Designing a nanobody against ComK

The target was the Bacillus competence protein ComK, or possibly one domain of it.

Target sequence: MNLKQIISSYVISPKTQALLPERHIDYCTKIVETDQTYYINTPILSLIEQACLEGYSTYEGRRAAVKHFTGYHKKIPIPIIPSQNIFAFPTLSPQQFDCCWLFPKHIQSIQPSPQNKTHSIVKMKNNQILLIKQSYNILRKQMHRSAFTMVIQRDRASIHN

Starting nanobody: QVQLVESGGGLVQAGGSLRLSCAASGRDLLLIGMGWFRQAPGKEREFVAAINWFGGSTYYADSVKGRFTISRDNAKNTVYLQMNSLKPEDTAVYYCAADYVFHTRHYRPEYYDYWGQGTQVTVSS

Folding the sequences together gives this model.
Amino acid sequence: MNLKQIISSYVISPKTQALLPERHIDYCTKIVETDQTYYINTPILSLIEQACLEGYSTYEGRRAAVKHFTGYHKKIPIPIIPSQNIFAFPTLSPQQFDCCWLFPKHIQSIQPSPQNKTHSIVKMKNNQILLIKQSYNILRKQMHRSAFTMVIQRDRASIHN
Amino acid sequence: QVQLVESGGGLVQAGGSLRLSCAASGRDLLLIGMGWFRQAPGKEREFVAAINWFGGSTYYADSVKGRFTISRDNAKNTVYLQMNSLKPEDTAVYYCAADYVFHTRHYRPEYYDYWGQGTQVTVSS
């Protein structure tokens, strides 16, 4: 009775909480939304790239802009839907299969895993809870870096007055 | 790579009690969401109870609230279902389920990747 919802296409939305890698013959990504979970045979970075194109710019262009204004060099947080304050950050180098992407708007808290200090437990605002195979210190830093990226994005948007 | 094994089922008279256990073994046993489902003959599998890693957030089907208690021992990777005041309608195969995510829709079986083989609970009148 395994009724996993396997889909053929997905566009990141305000409901998207996390994109998690999966080692499975039929799918490679688990998509965690506020109300549903989907599985797709599309790499996580490809989903991020597609989401950027929905906003009429490339992932590489957004990454370069964030790098320019923040000075960040690695694991760069990306504005996905900046008009709705939807940003995402990677947990590792985005080229690594084990890299997860998390959406800070949905995150309530992060704590170290009591069983393994190199892992974290992430609690979402809707009380969903995820195990993420990355240390608390790195995820906390990524949360702060995402918040700063959001502030710069908003300040740049207000220049048009 | 995660295996769940239920135990503690059996025959009990109405009004009696049973305690089910579900032990997880294998690799990567940080199962954030765990729960119990049951299936009576000729019926669909239904939600009974769920619990997250922290043990403070427990959820119950209306039909078992006040009678059943879910708990977990993270050091032993084991979840328990204490069933009190059992009724004939509680007769079913009880299945343990687990996932690395605790979903808001934890009452739906499709949100659990790992399942045990089930243990029979029979409540005689």
């Amino acid at each position: 009775m395994n009724l996993k919802q396997i889909i053929s296409s997905y566009v990141i939305s305000p409901k998207t909480q996390a994109l998690l890698p999966e080692r499975h013959i039929d799918y490679c990504t688990k998509i965690v939304e506020t109300d549903q979970t989907y599985y797709i045979n599309t790499p996580i970075l490809s989903l991020i790239e597609q989401a950027c194109l929905e906003g009429y710019s490339t992932y590489e262009g957004r990454r370069a802009a964030v790098k320019h204004f923040t000075g960040y060099h690695k694991k760069i947080p990306i504005p996905i839907i900046p008009s709705q304050n939807i940003f995402a950050f990677p947990t590792l180098s985005p080229q690594q299969f084990d890299c997860c992407w998390l959406f800070p708007k949905h995150i309530q808290s992060i704590q170290p895993s009591p069983q393994n200090k190199t892992h974290s437990i992430v609690k979402m605002k809707n009380n969903q809870i995820l195990l993420i195979k990355q240390s608390y210190n790195i995820l906390r830093k990524q949360m702060h870096r995402s918040a700063f990226t959001m502030v710069i994005q908003r300040d740049r948007a207000s220049i048009h007055n | 790579q995660v295996q769940l094994v239920e135990s503690g089922g059996g025959l009990v008279q109405a009004g009696g009690s049973l305690r089910l256990s579900c032990a997880a073994s294998g690799r990567d046993l940080l199962l954030i969401g765990m729960g119990w489902f049951r299936q009576a003959p000729g019926k669909e599998r239904e939600f009974v109870a769920a619990i997250n890693w922290f043990g403070g957030s427990t959820y119950y089907a209306d039909s078992v609230k006040g009678r059943f208690t879910i708990s977990r021992d993270n050091a032993k990777n084991t979840v328990y279902l204490q069933m009190n005041s059992l009724k004939p309608e509680d007769t079913a195969v009880y299945y343990c389920a687990a996932d690395y995510v605790f979903h808001t829709r934890h009452y739906r079986p499709e949100y659990y990747d790992y399942w045990g083989q089930g243990t029979q609970v029979t409540v005689s009148s």

The starting design, a single antibody domain of 125 residues, could not be placed on the target with any confidence. All structures and binding effects here were computed from modelled interfaces, not measured. Each trial mutated the best design so far, called the parent, and was compared with it. Numbering runs sequentially along each chain, without an antibody scheme.

1. Provided L to P at position 31 was present, the binder's hold was predicted to tighten. The design now settled into a pose, although P31, in CDR1, made no lasting contact with the target. Proline restricts the backbone and may have helped shape the loop. This variant became the parent.

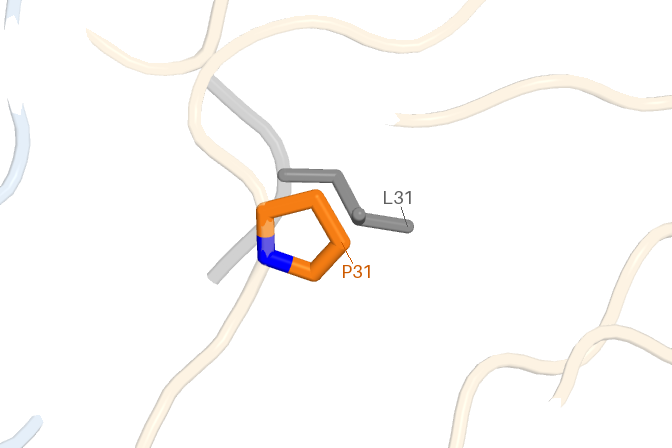
L to P at binder position 31, with no target residue near enough to draw; close-ups show old side chains in gray, new ones in orange and target residues in blue. Throughout, dashed lines are the polar contacts of just the one model drawn; the text goes by what most predictions agree on, which may be fewer bonds.

2. Together, L to Q at position 30, I to Y at 32 and H to L at 103 seemed strongly unfavorable to predicted binding. In the parent, CDR1's L30 lay against the target's Q115 and I32 against its I121 and I129, while CDR3's H103 hydrogen-bonded to its T37. The variant had no reliable pose and was dropped, with no single mutation identifiable as the cause.

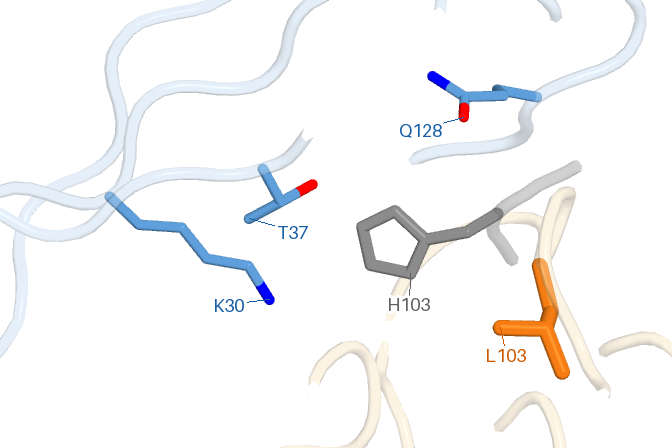
H to L at position 103, overlaid on the parent's pose, with the target's K30, T37 and Q128.

3. With H to N at position 103, the target was predicted to find a much looser partner. Histidine had both rested against and hydrogen-bonded to the target's T37. Asparagine can also form hydrogen bonds, yet the pose was lost, suggesting that the ring's reach and shape mattered. The parent stayed.

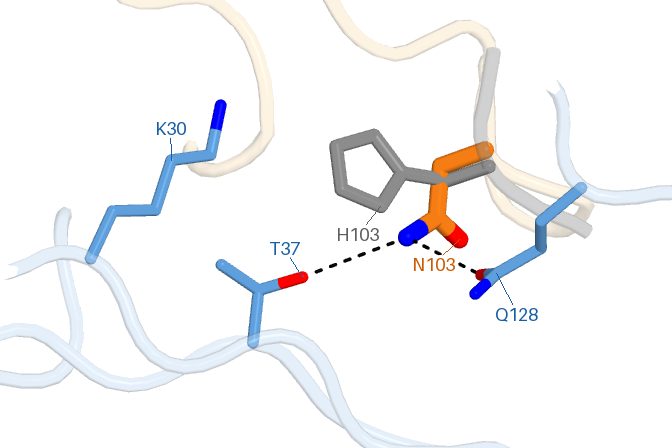
H to N at position 103, with the target's K30, T37 and Q128.

4. When E to Q at position 110 and Y to F at 111 were present, the modelled hold tightened. In CDR3, E110 had only grazed the target's L3, K4 and Y39, whereas neutral Q110 settled against L3. F111 gave up a hydrogen bond to the target's Q36 but stayed against Q36 and T37, and the binder's R105 gained contact with the target's D35. Both mutations were carried forward, their separate contributions unknown.

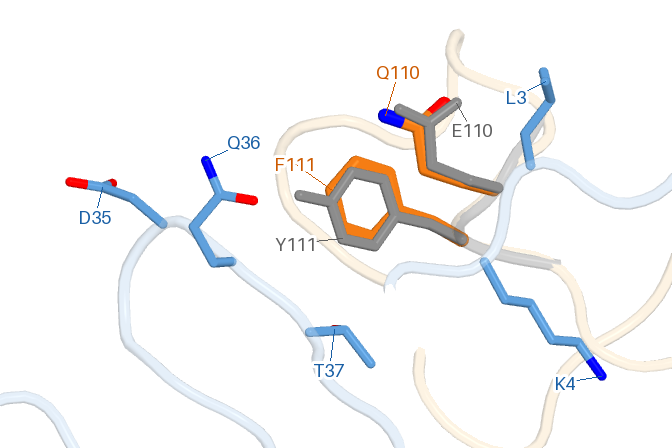
E to Q at position 110 and Y to F at 111, with the target's L3, K4, D35, Q36 and T37.

5. P to L at position 109 seemed inconsequential for predicted binding. Either nonpolar side chain lay against the target's L3, although with leucine the binder's R105 no longer pressed against the target's D35. Proline was retained.

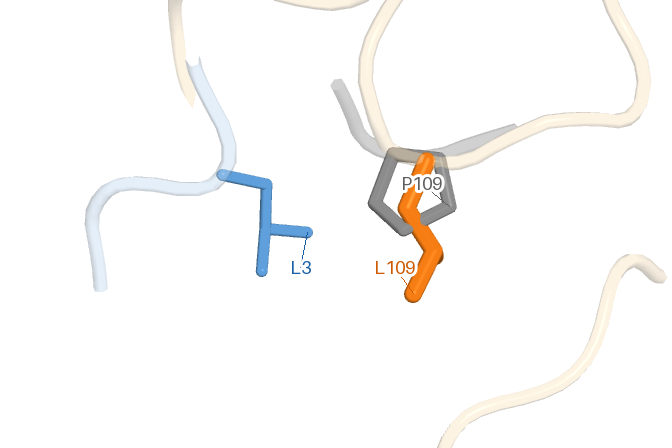
P to L at position 109, with the target's L3.

6. With R to L at position 105, the binder was expected to be a far looser partner. The CDR3 arginine had lain against the target's D35 and hydrogen-bonded to its backbone. Leucine's side chain cannot donate such a bond, which may explain why no dependable pose emerged. Arginine stayed.

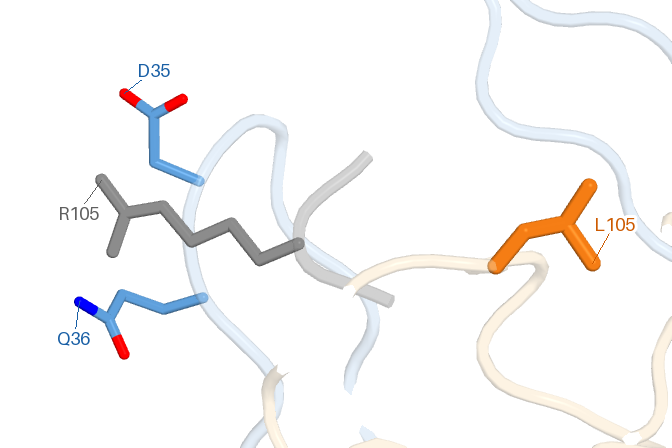
R to L at position 105, overlaid on the parent's pose, with the target's D35 and Q36.

7. Given I to E at position 32, V to F at 101 and F to L at 111, the predicted hold loosened greatly. I32 had nestled against the target's I121, I129 and L131, V101 against its V32 and L130, and F111 against its Q36 and T37. A charge among nonpolar residues or a bulky ring in valine's place could each have cost the pose. The set was discarded.

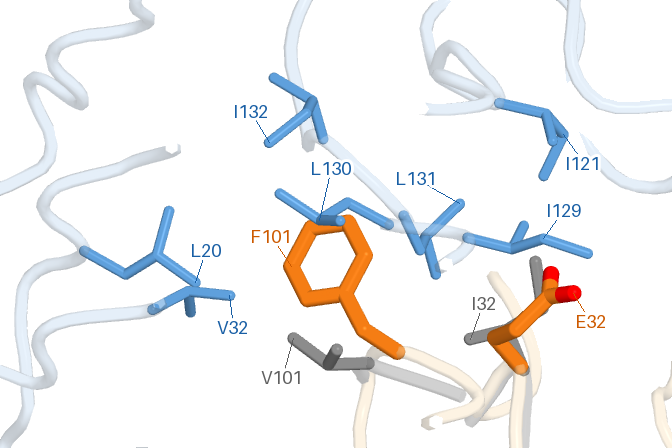
I to E at position 32 and V to F at 101, overlaid on the parent's pose, with target residues including V32, I121, I129, L130 and L131.

8. Combining F to S at position 102, T to W at 104 and F to Y at 111 appeared highly unfavorable to modelled binding. The backbones of F102 and T104 had hydrogen-bonded to the target's I129 backbone and Q128 respectively, and F111 had covered its Q36 and T37. No convincing pose remained. Since an earlier parent had tolerated Y111, the other two mutations were likelier causes. None was kept.

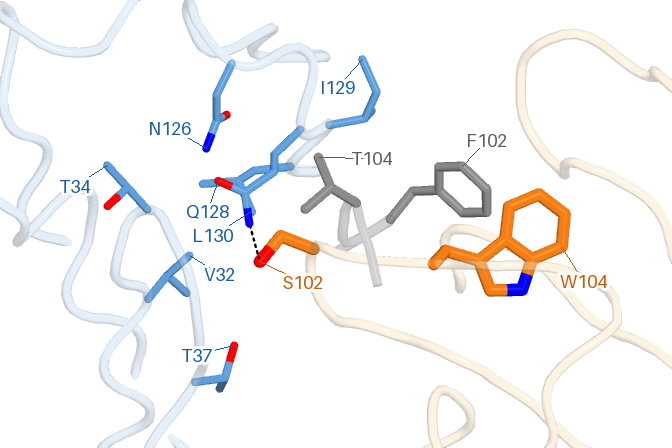
F to S at position 102 and T to W at 104, with target residues including N126, Q128, I129 and L130.

9. With T to I at position 104, the target was predicted to meet a much looser partner. T104 had touched the target's Q128 and bonded to it through the binder's backbone. Isoleucine could in principle do both, so the contacts did not explain the loss of the pose. The parent stood.

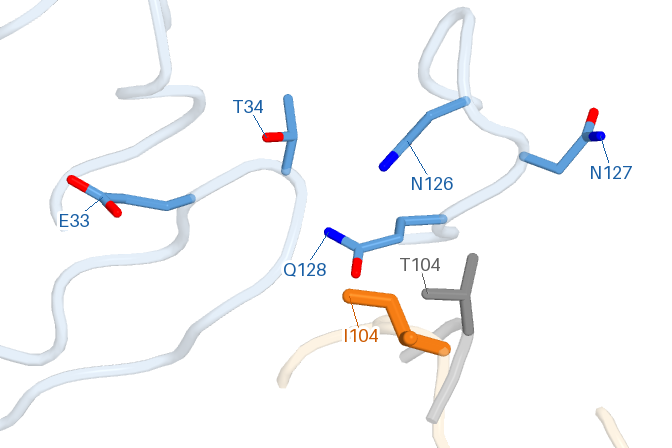
T to I at position 104, overlaid on the parent's pose, with target residues including T34, N126 and Q128.

10. With D to T at position 28, the computed hold stayed about the same. This CDR1 aspartate had only brushed the target's K133, so little was apparently lost when threonine made no persistent contact. Aspartate was retained.

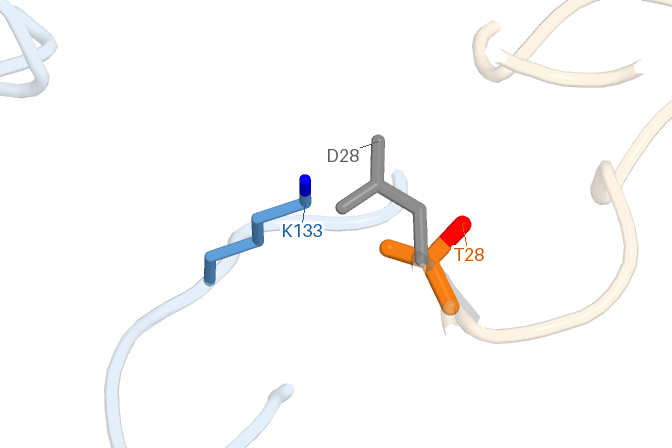
D to T at position 28, with the target's K133.

11. F to L at position 111 seemed to matter little for predicted binding. Leucine still reached the target's T37 but not Q36, and the binder's P109 slipped away from the target's L3. A ring was apparently dispensable here, making this mutation an unlikely cause of the result in trial 7. The parent kept phenylalanine.

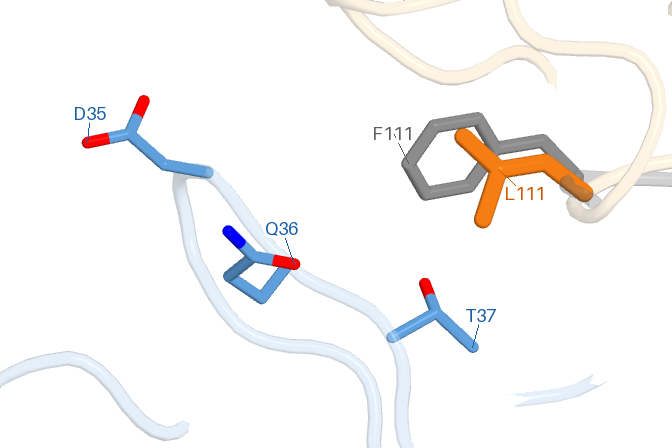
F to L at position 111, with the target's D35, Q36 and T37.

12. With F to D at position 54, the binder was predicted to be a tighter partner. The CDR2 phenylalanine had lain on the target's I121 and I129, while aspartate made no stable contact. However, the binder's W53 now met the target's Q111 and I129, and its D113 met the target's K4. Removing one ring may have let its neighbor sit better. This variant became the parent.

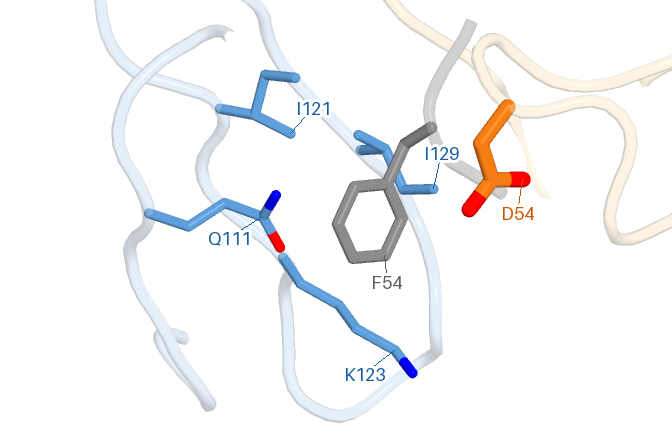
F to D at position 54, with the target's Q111, I121, K123 and I129.

13. Provided V to T at position 101 was present, the modelled hold loosened sharply. Valine had fitted against the target's V32 and L130. Threonine has nearly the same shape but swaps a methyl for a hydroxyl, so the loss of the pose suggested that this patch needed a nonpolar partner. Valine stayed.

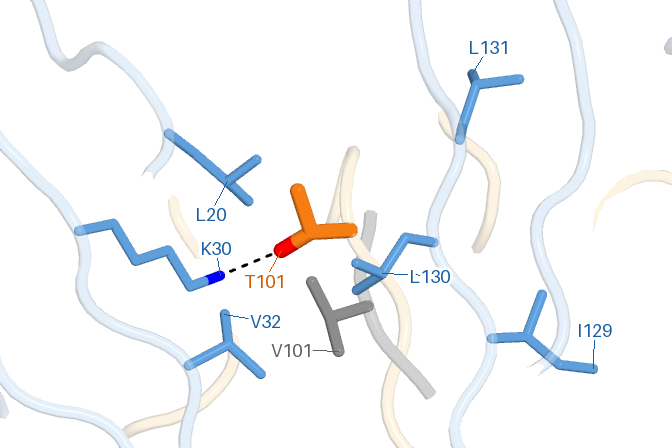
V to T at position 101, with target residues including L20, V32 and L130.

14. Together, D to S at position 99 and H to D at 103 seemed very unfavorable to predicted binding. The pair removed CDR3's salt bridge to the target's K30 and the histidine that bonded to its T37, leaving no trustworthy pose. Replacing H103 alone had already been costly, so the salt bridge's own worth remained unknown. Neither mutation was kept.

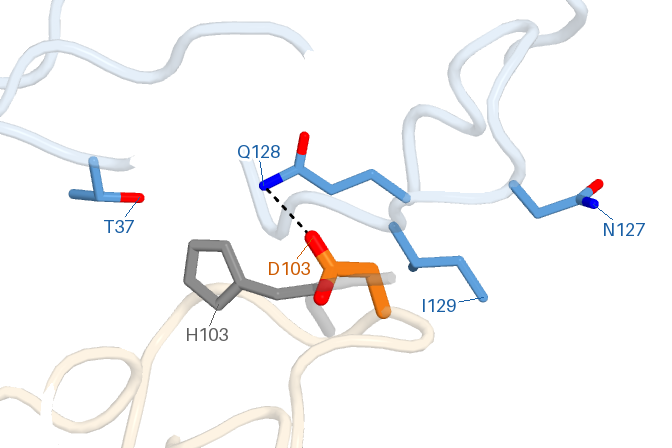
H to D at position 103, with the target's T37, N127, Q128 and I129.

15. With V to N at position 101, the target was expected to find a far looser partner. A polar amide replaced the hydrocarbon that had faced the target's V32 and L130, and the binder could no longer be placed reliably. This fitted the inference drawn from threonine, and the parent was unchanged.

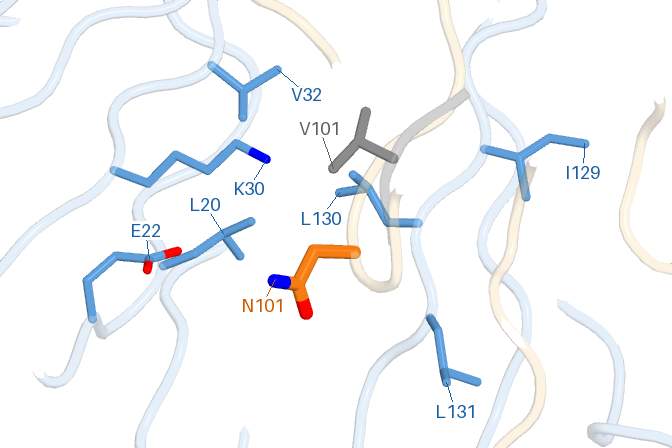
V to N at position 101, with target residues including L20, K30, V32 and L130.

16. When L to S at position 29 was present, the predicted hold tightened. The CDR1 leucine had leaned on the target's H119, L131 and K133. Serine kept the L131 contact and hydrogen-bonded to H119, suggesting that a small polar group suited this partly polar spot. It was carried forward.

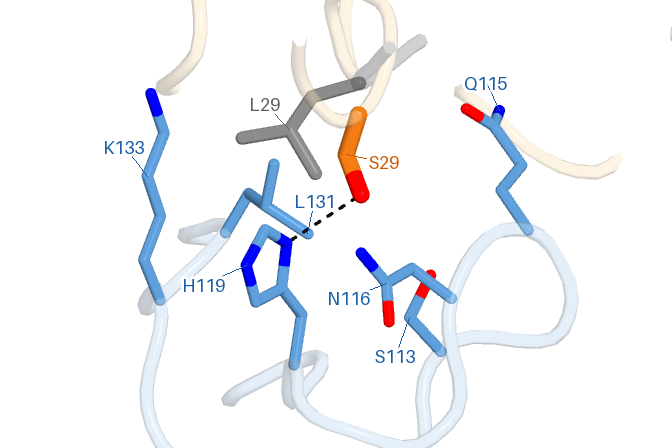
L to S at position 29, with target residues including H119, L131 and K133.

17. T to I at position 104, Y to D at 107 and R to N at 108 together seemed favorable to computed binding. I104 kept the backbone bond and contact with the target's Q128, but lost threonine's other bond to Q128 and its contact with the target's N126. CDR3 positions 107 and 108 had no consistent target contact before or after, so the contacts left the gain unexplained. Given trial 9, isoleucine's effect apparently depended on the surrounding sequence. All three entered the parent.

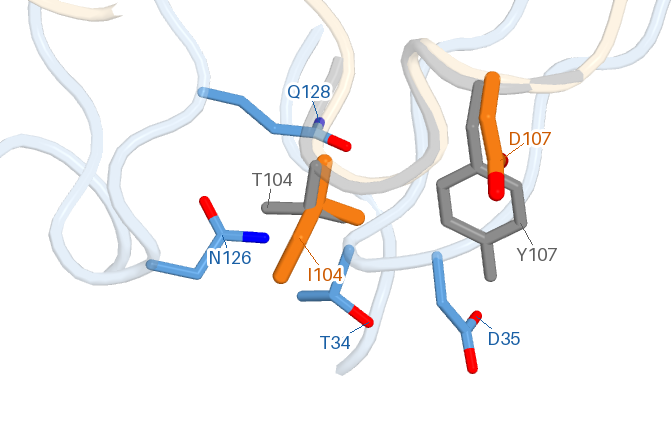
T to I at position 104 and Y to D at 107, with the target's T34, D35, N126 and Q128.

18. With V to Q at position 101, the binder was predicted to be a much looser partner. Glutamine still touched the target's V32 and L130 and added a hydrogen bond to its K30. Despite some other new contacts, the binder's D28 lost a salt bridge to the target's K133, S29 and I32 left the target's L131 and L130 respectively, and the binder's R27 came near the like-charged K133. The longer polar side chain probably disturbed the fit, and valine stayed.

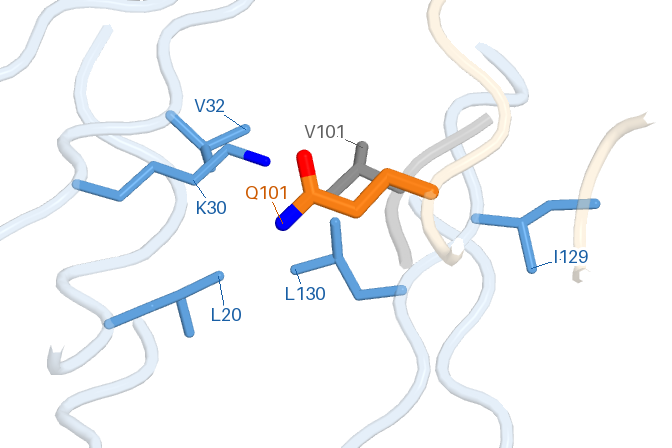
V to Q at position 101, with target residues including K30, V32 and L130.

The best design came from trial 17. It carried S29, P31, D54, I104, D107, N108, Q110 and F111, had a confidently modelled interface, and was predicted to bind far better than the start.

Final nanobody: QVQLVESGGGLVQAGGSLRLSCAASGRDSLPIGMGWFRQAPGKEREFVAAINWDGGSTYYADSVKGRFTISRDNAKNTVYLQMNSLKPEDTAVYYCAADYVFHIRHDNPQFYDYWGQGTQVTVSS

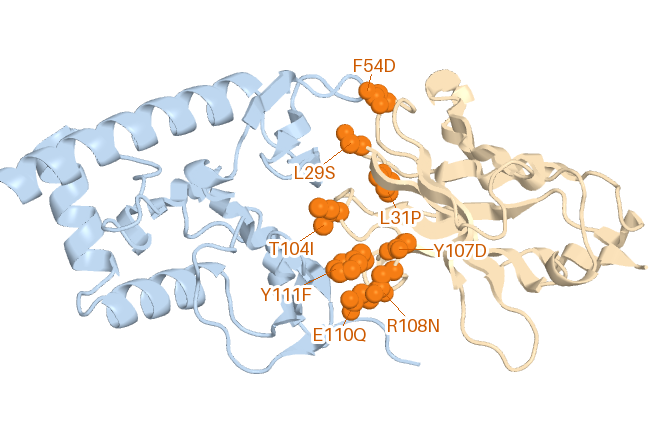
The whole final complex, with the target pale blue, the binder pale orange and side chains differing from the start as orange spheres.

The predictions favored an interface centered on CDR3, with the binder's Y100 and F102 pairing backbone to backbone with the target's L131 and I129. Position 101 needed a compact nonpolar valine against the target's V32 and L130. Histidine at 103 suited the target's T37, and arginine at 105 its D35 backbone. The binder's D99 and D113 formed salt bridges with the target's K30, and D113 with K4 as well, though neither was tested alone. Position 111 accepted a ring or leucine, 109 accepted proline or leucine, and isoleucine at 104 appeared favorable only in company.

Around this core, the predictions favored proline at binder position 31, a small hydrogen-bonding residue at 29 beside the target's H119, and aspartate over phenylalanine at 54, while the binder's I32 and W53 covered nonpolar target surface. They argued against polar side chains at 101, replacing H103 or R105, and assuming that an extra hydrogen bond meant a better fit.